The target is a thioesterase family protein from Auritidibacter. Its binding site spans several strands and adjoining loops, and presents a mixture of basic, small polar and hydrophobic side chains. The binder is a 94-residue helical miniprotein.

Target sequence: MPAESRAPSNAFHTRLQLRWADQDLNHHVNNATLLTLIEEARVLANQSWTGDSTDGNVAGTYRLVRATTIDYVAPVHYLPEDPDYRHAVDARVWVTKVGNTSFTLGHELSQPHPCVYAEAVLVVLSAETNRPTPIPEPLRDLLLAQTS

Starting binder: SEFEELSKFLKKEVKKLSEKDLDELLEYLKEKSKMDPDDAYVMMMIVRPFKEEVDKIKTPEEILEFFGGEANYPDLMDFLRLFKEFVEKLKKNQ

Predicted structure:
């Protein structure tokens, strides 16, 4: 049975291109490469949500990933049976939790069924002090709009 | 004020804690605090450099600013109360 999608209907959605060299000798996209695709999806989602192409300085703050968990539930293929996904994987990103100084993003890669789930905890830091700081209200409002 | 008293307690006691003590403090916060566990972890991300710089931080107001200012005040107060409880438990167990 294919895994069920965890992404909400309002998740950020993009399609990422795969390269021939992304696959291993078993014709699966390499696990380390899957992490880089997760990171790209997160960057694109942040740009979409904030409108900021510079990776999201919002109100004098930046973000760092504190923790990532990844669940590999099916292989990602460079050439899957579904021709719509030749050289491509869909990525969805959403906000699962908004804390005081941190927030958590969900990620899902699919072709068309889910292949990878990931969560990342991001800490908000002041660009002036380089220390953790409460999520500024403009960023908090944007994140809350992206929760399911 | 309670904030001023608890801030002075933090400043006095934090350098005495080992890294193992700080790991145990994190677990204590996750168990006892009103904070989300991820925010408790972030609080410890502030406490560790605070420990290293504490001699340069002189006033309760500077402590508040180090911990993210007024926007973080409720979590800081929760932390400060639990920090005192934690340290007092360590002293009883010695």
């Amino acid at each position: 049975m294919p895994a069920e999608s965890r992404a909400p209907s309002n998740a950020f959605h993009t399609r990422l291109q795969l390269r021939w060299a992304d696959q291993d000798l078993n014709h699966h996209v390499n696990n380390a490469t899957l992490l880089t695709l997760i990171e790209e999806a997160r960057v694109l989602a942040n740009q979409s949500w904030t409108g900021d192409s510079t990776d999201g300085n919002v109100a004098g703050t930046y973000r760092l990933v504190r923790a990532t968990t990844i669940d590999y539930v099916a292989p990602v293929h460079y050439l899957p049976e579904d021709p719509d996904y030749r050289h491509a994987v869909d990525a969805r990103v959403w906000v699962t939790k908004v804390g005081n100084t941190s927030f958590t993003l969900g990620h899902e890669l699919s072709q068309p069924h889910p292949c990878v789930y990931a969560e990342a905890v991001l800490v908000v830091l002041s660009a002036e002090t380089n220390r953790p700081t409460p999520i500024p209200e403009p960023l908090r409002d944007l994140l809350l709009a992206q929760t399911s | 004020s309670e904030f001023e008293e608890l801030s002075k307690f933090l400043k006095k006691e934090v350098k005495k804690l080992s890294e193992k003590d700080l790991d145990e403090l994190l677990e204590y916060l996750k168990e006892k605090s009103k904070m989300d566990p991820d925010d408790a972890y972030v609080m410890m991300m502030i406490v560790r450099p605070f420990k290293e710089e504490v001699d340069k931080i002189k006033t309760p107001e500077e402590i508040l600013e180090f911990f993210g200012g007024e926007a973080n005040y409720p979590d800081l107060m929760d932390f400060l109360r639990l920090f005192k409880e934690f340290v007092e438990k360590l002293k009883k167990n010695q």

The target's strands contribute R66, K97, S102, V121 and V123, among others. One loop carries G99, N100 and T101, and another R131, P132 and P134. The binder meets them mainly through helix 3, helix 4 and neighbouring loops. All structures and binding effects described here are computed, not measured.

The first step, V42→S in binder helix 3, gives a better predicted binder. The valine lies against target T101, V123 and P132. Serine gives up V123, keeps P132 and forms a hydrogen bond with T101. A small hydroxyl-bearing side chain appears to suit this threonine neighbour better than a purely nonpolar one. S42 enters the running best.

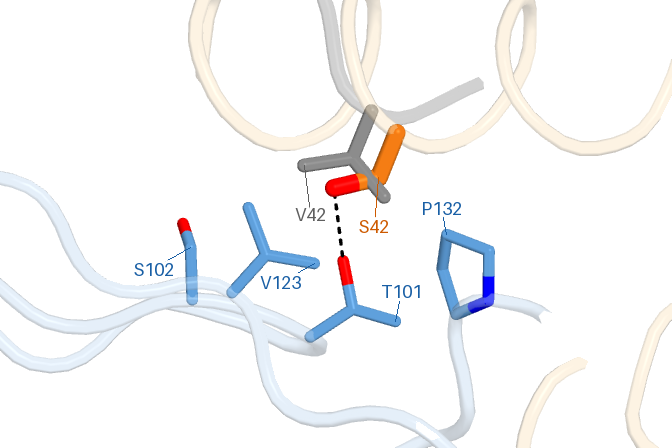
V42→S beside target T101, S102, V123 and P132, with the old side chain in gray, the new one in orange and target residues in blue. Dashes in these pictures mark polar contacts in a single prediction; the text follows the consensus of the predictions, so the two can differ.

With F66→W in helix 4, the modelled interface is essentially unchanged. Both rings rest against target R131, and both residues hydrogen-bond to it through the binder backbone. The larger indole finds no additional partner, and phenylalanine stays.

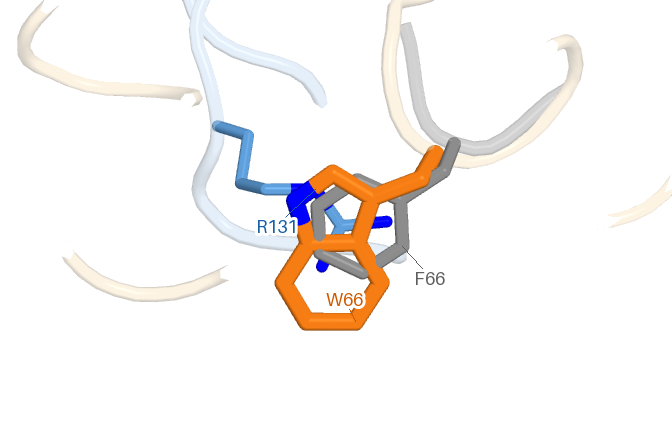
F66→W beside target R131.

The substitution M45→F in helix 3 has a negative predicted effect. Methionine touches both V123 and P132 of the target, whereas phenylalanine reaches only P132. A flexible chain can probably follow this uneven hydrophobic surface more closely than a rigid ring, and M45 is retained.

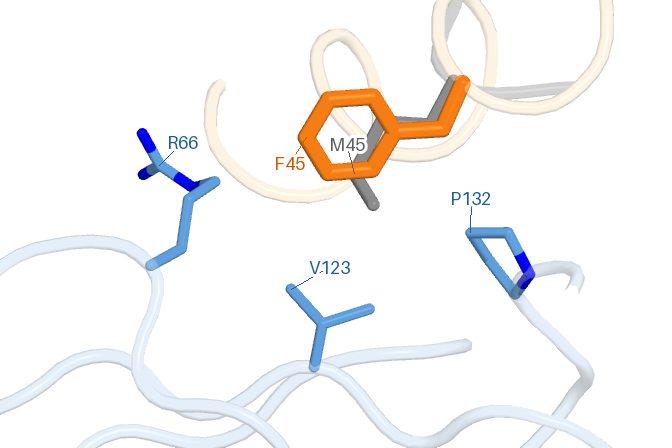
M45→F with target R66, V123 and P132.

Y41→R, a turn earlier in the same helix, makes a poorer predicted binder. The tyrosine lies along target R66. Arginine preserves that contact but sets one positive charge near another, and the resulting repulsion is the likely cost. The running best keeps tyrosine.

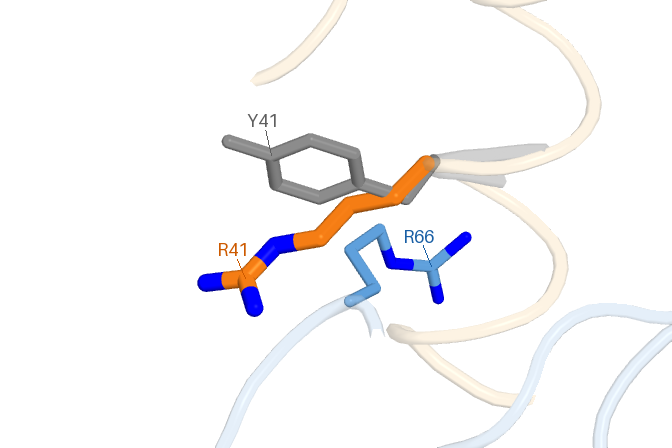
Y41→R next to target R66.

When D38→E is tried in helix 3, the modelled interface deteriorates. Aspartate forms salt bridges with target R66 and K97 and touches V121. Glutamate holds on to R66 and V121 but loses K97. The charge is the same, so the longer side chain presumably fits less well, and it is not adopted.

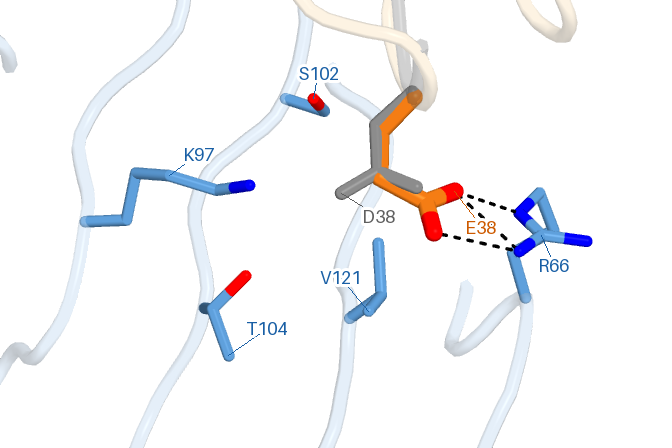
D38→E among target R66, K97, S102, T104 and V121.

At the same position, the predicted effect of D38→G is positive. Glycine abandons the salt bridges and only grazes target S102, V121 and V123. Binder D36 also loses its salt bridge and packing with K97, moving to G99, and binder N72 leaves P134. In exchange, binder D39 gains backbone-mediated hydrogen bonds with target S102. Together with the glutamate result, this suggests that room matters more than charge at position 38: removing the side chain may let D39 settle against the target. G38 is carried forward.

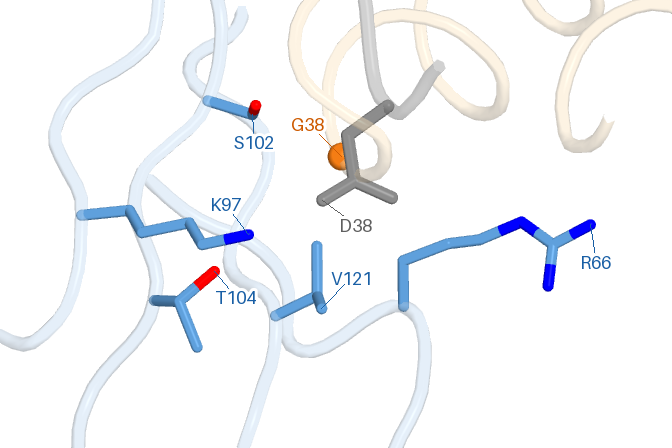
D38→G among target R66, K97, S102, T104 and V121.

The neighbouring substitution D39→K yields a far poorer predicted binder. Aspartate nestles against target G99 and N100, hydrogen-bonding to the backbone of N100, T101 and S102 and to the T101 and S102 side chains. The lysine variant cannot be placed on the target with confidence, so its contacts are unknown. A long cation is unlikely to replace a compact carboxylate as a hydrogen-bond acceptor, and D39 stays.

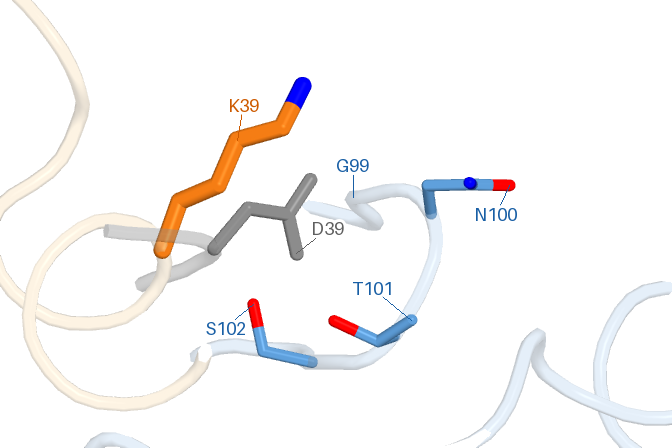
D39→K, with the variant laid onto the earlier design's pose, near target G99, N100, T101 and S102.

N72→D, in the binder loop after helix 4, causes the modelled interface to deteriorate sharply. Asparagine hydrogen-bonds to target N100, while aspartate merely touches P134. Binder A71 also loses its backbone hydrogen bond to N100 and its contact with P134. An amide can donate hydrogen bonds where a carboxylate cannot, which may explain why so similar a shape unsettles the loop. Asparagine is kept.

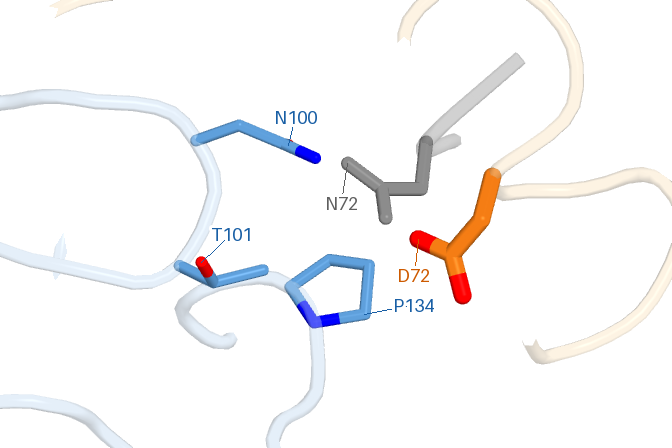
N72→D near target N100, T101 and P134.

For D39→L, the predicted effect is strongly negative. Leucine only brushes target S102, and the aspartate's hydrogen-bond network disappears, as do the link from binder A71 to N100 and the contact of binder D36 with G99. New packing of binder P37, M45 and N72 against target K97, L125 and P134, respectively, does not compensate. Like lysine, leucine has no side-chain acceptor, which points to a need for that chemistry here. D39 remains.

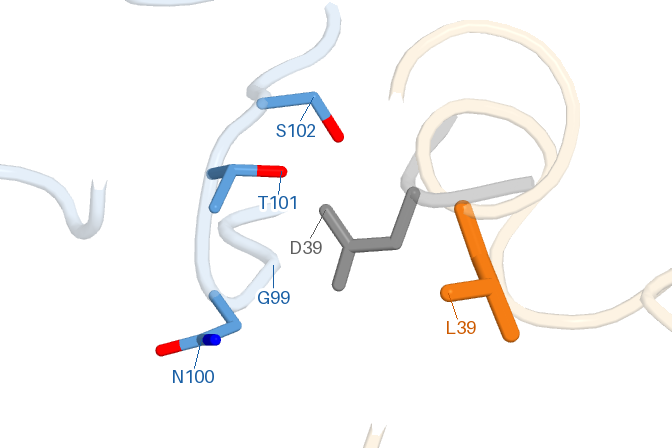
D39→L near target G99, N100, T101 and S102.

A71→V, in the loop after helix 4, produces a much poorer predicted binder. Valine still touches target P134, but the backbone hydrogen bond that alanine makes to N100 is gone. This outcome comes despite a new hydrogen bond from binder D75 to N100 and a contact between binder Y41 and V121. The branched side chain probably disturbs the loop's approach to the target, and it is not retained.

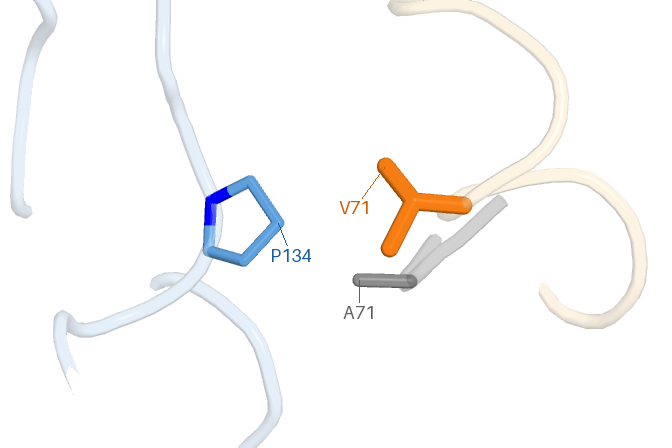
A71→V beside target P134.

The next step pairs P37→E, at the start of helix 3, with A71→G, and the modelled interface improves. Proline scarcely reaches target K97, and glutamate has no persistent partner. Glycine lets go of P134 but preserves the backbone hydrogen bond to N100, while binder D36 returns from G99 to K97. Given the valine result, that backbone bond may matter more than touching P134, although the gain cannot be assigned to either substitution alone. Both join the running best.

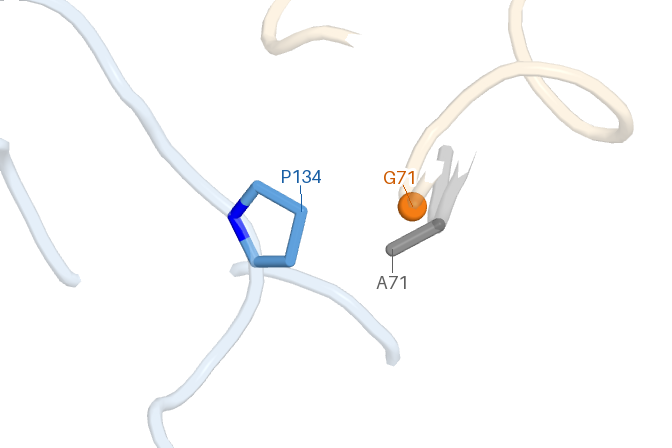
A71→G beside target P134.

P49→D in helix 3 is about neutral in its predicted effect. Aspartate makes firmer contact with target R131 than proline does, but forms no salt bridge, and binder D36 loses touch with K97. Placing an acid near a base brings no evident benefit here, so proline stays.

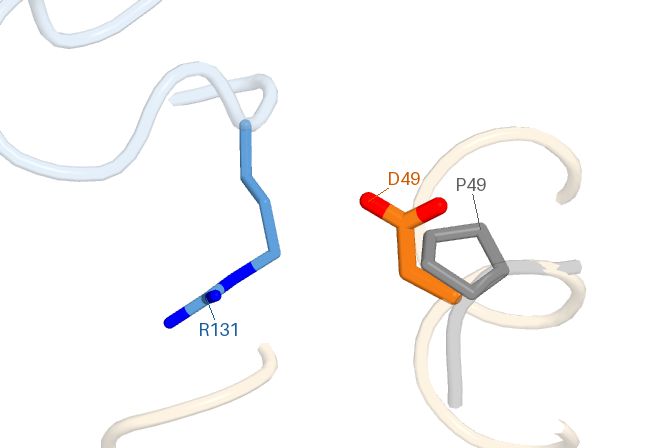
P49→D near target R131.

Combining I46→M in helix 3 with F66→K in helix 4 gives a poorer predicted binder. Methionine rests on target P132 just as isoleucine does. Lysine forfeits the phenylalanine's packing and backbone hydrogen bond with R131 and brings a like charge close to it. Binder E53 gains a salt bridge to R131, while binder D36 loses K97. The lysine is the more plausible cause, but it is not tested alone, and neither substitution is kept.

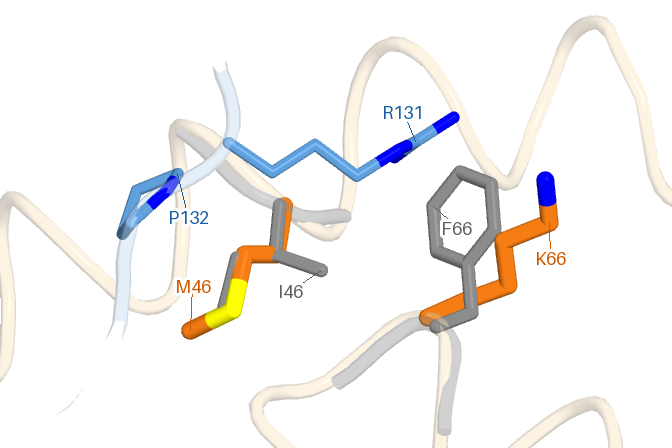
I46→M and F66→K with target R131 and P132.

D36→H, in the loop before helix 3, together with Y41→M leaves the modelled interface about as good as before. Histidine touches target G99 where aspartate touches K97. Methionine maintains the tyrosine's contacts with target R66 and A67 and adds V121, and binder S42 now reaches V123. Either both positions are tolerant or the effects offset each other. The running best is unchanged.

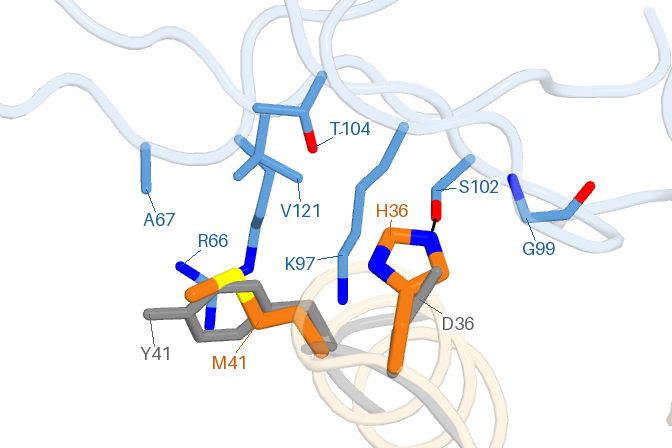
D36→H and Y41→M with target R66, A67, K97, G99, S102, T104 and V121.

With G68→W and N72→S, both in the loop after helix 4, the predicted effect is large and negative. Glycine sits at the fringe of target P132 and P134, whereas tryptophan leans on T101. Serine hardly reaches N100, so the asparagine's hydrogen bond is lost, along with the one from the binder's G71 backbone. Added bulk, the shorter polar side chain or both could be responsible, though the loss of N100 bonding echoes N72→D. Neither is adopted.

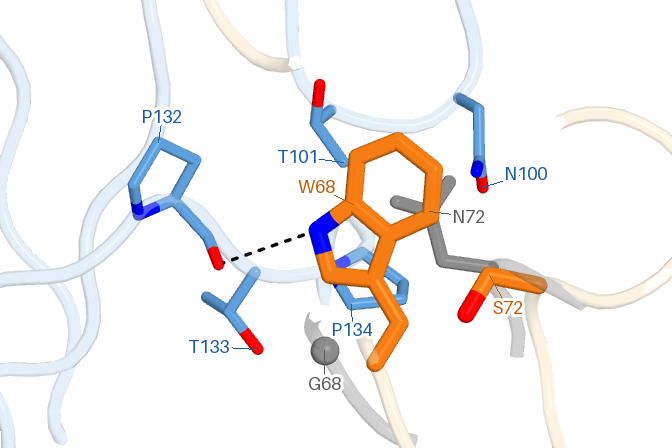
G68→W and N72→S among target N100, T101, P132, T133 and P134.

The best design overall carries P37→E, D38→G, V42→S and A71→G. It is a far better predicted binder than the starting sequence, and its interface is modelled with confidence.

Final binder: SEFEELSKFLKKEVKKLSEKDLDELLEYLKEKSKMDEGDAYSMMMIVRPFKEEVDKIKTPEEILEFFGGEGNYPDLMDFLRLFKEFVEKLKKNQ

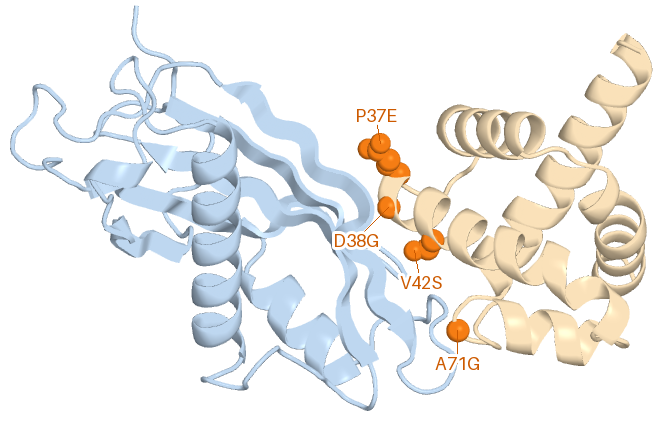
The whole final complex, with the target in pale blue, the binder in pale orange and side chains that differ from the start as orange spheres.

Against this target, the predictions favor hydrogen bonding to the stretch from N100 to S102 above all. On the binder, that means aspartate at 39, serine at 42, asparagine at 72 and a small residue at 71 whose backbone can reach target N100. Glycine at binder position 38 is preferred to either acid, even at the cost of salt bridges. Around this polar centre, the predictions favor flexible methionine at 45 against target V123 and P132, with a hydrophobic residue at 46 also on P132. They favor an aromatic ring at binder position 66 against target R131, and an uncharged residue such as tyrosine at 41 against target R66. The features to avoid are positive charges facing those arginines, lysine or leucine at 39, a rigid ring at 45, and substitutions that pull the loop after helix 4 away from target N100.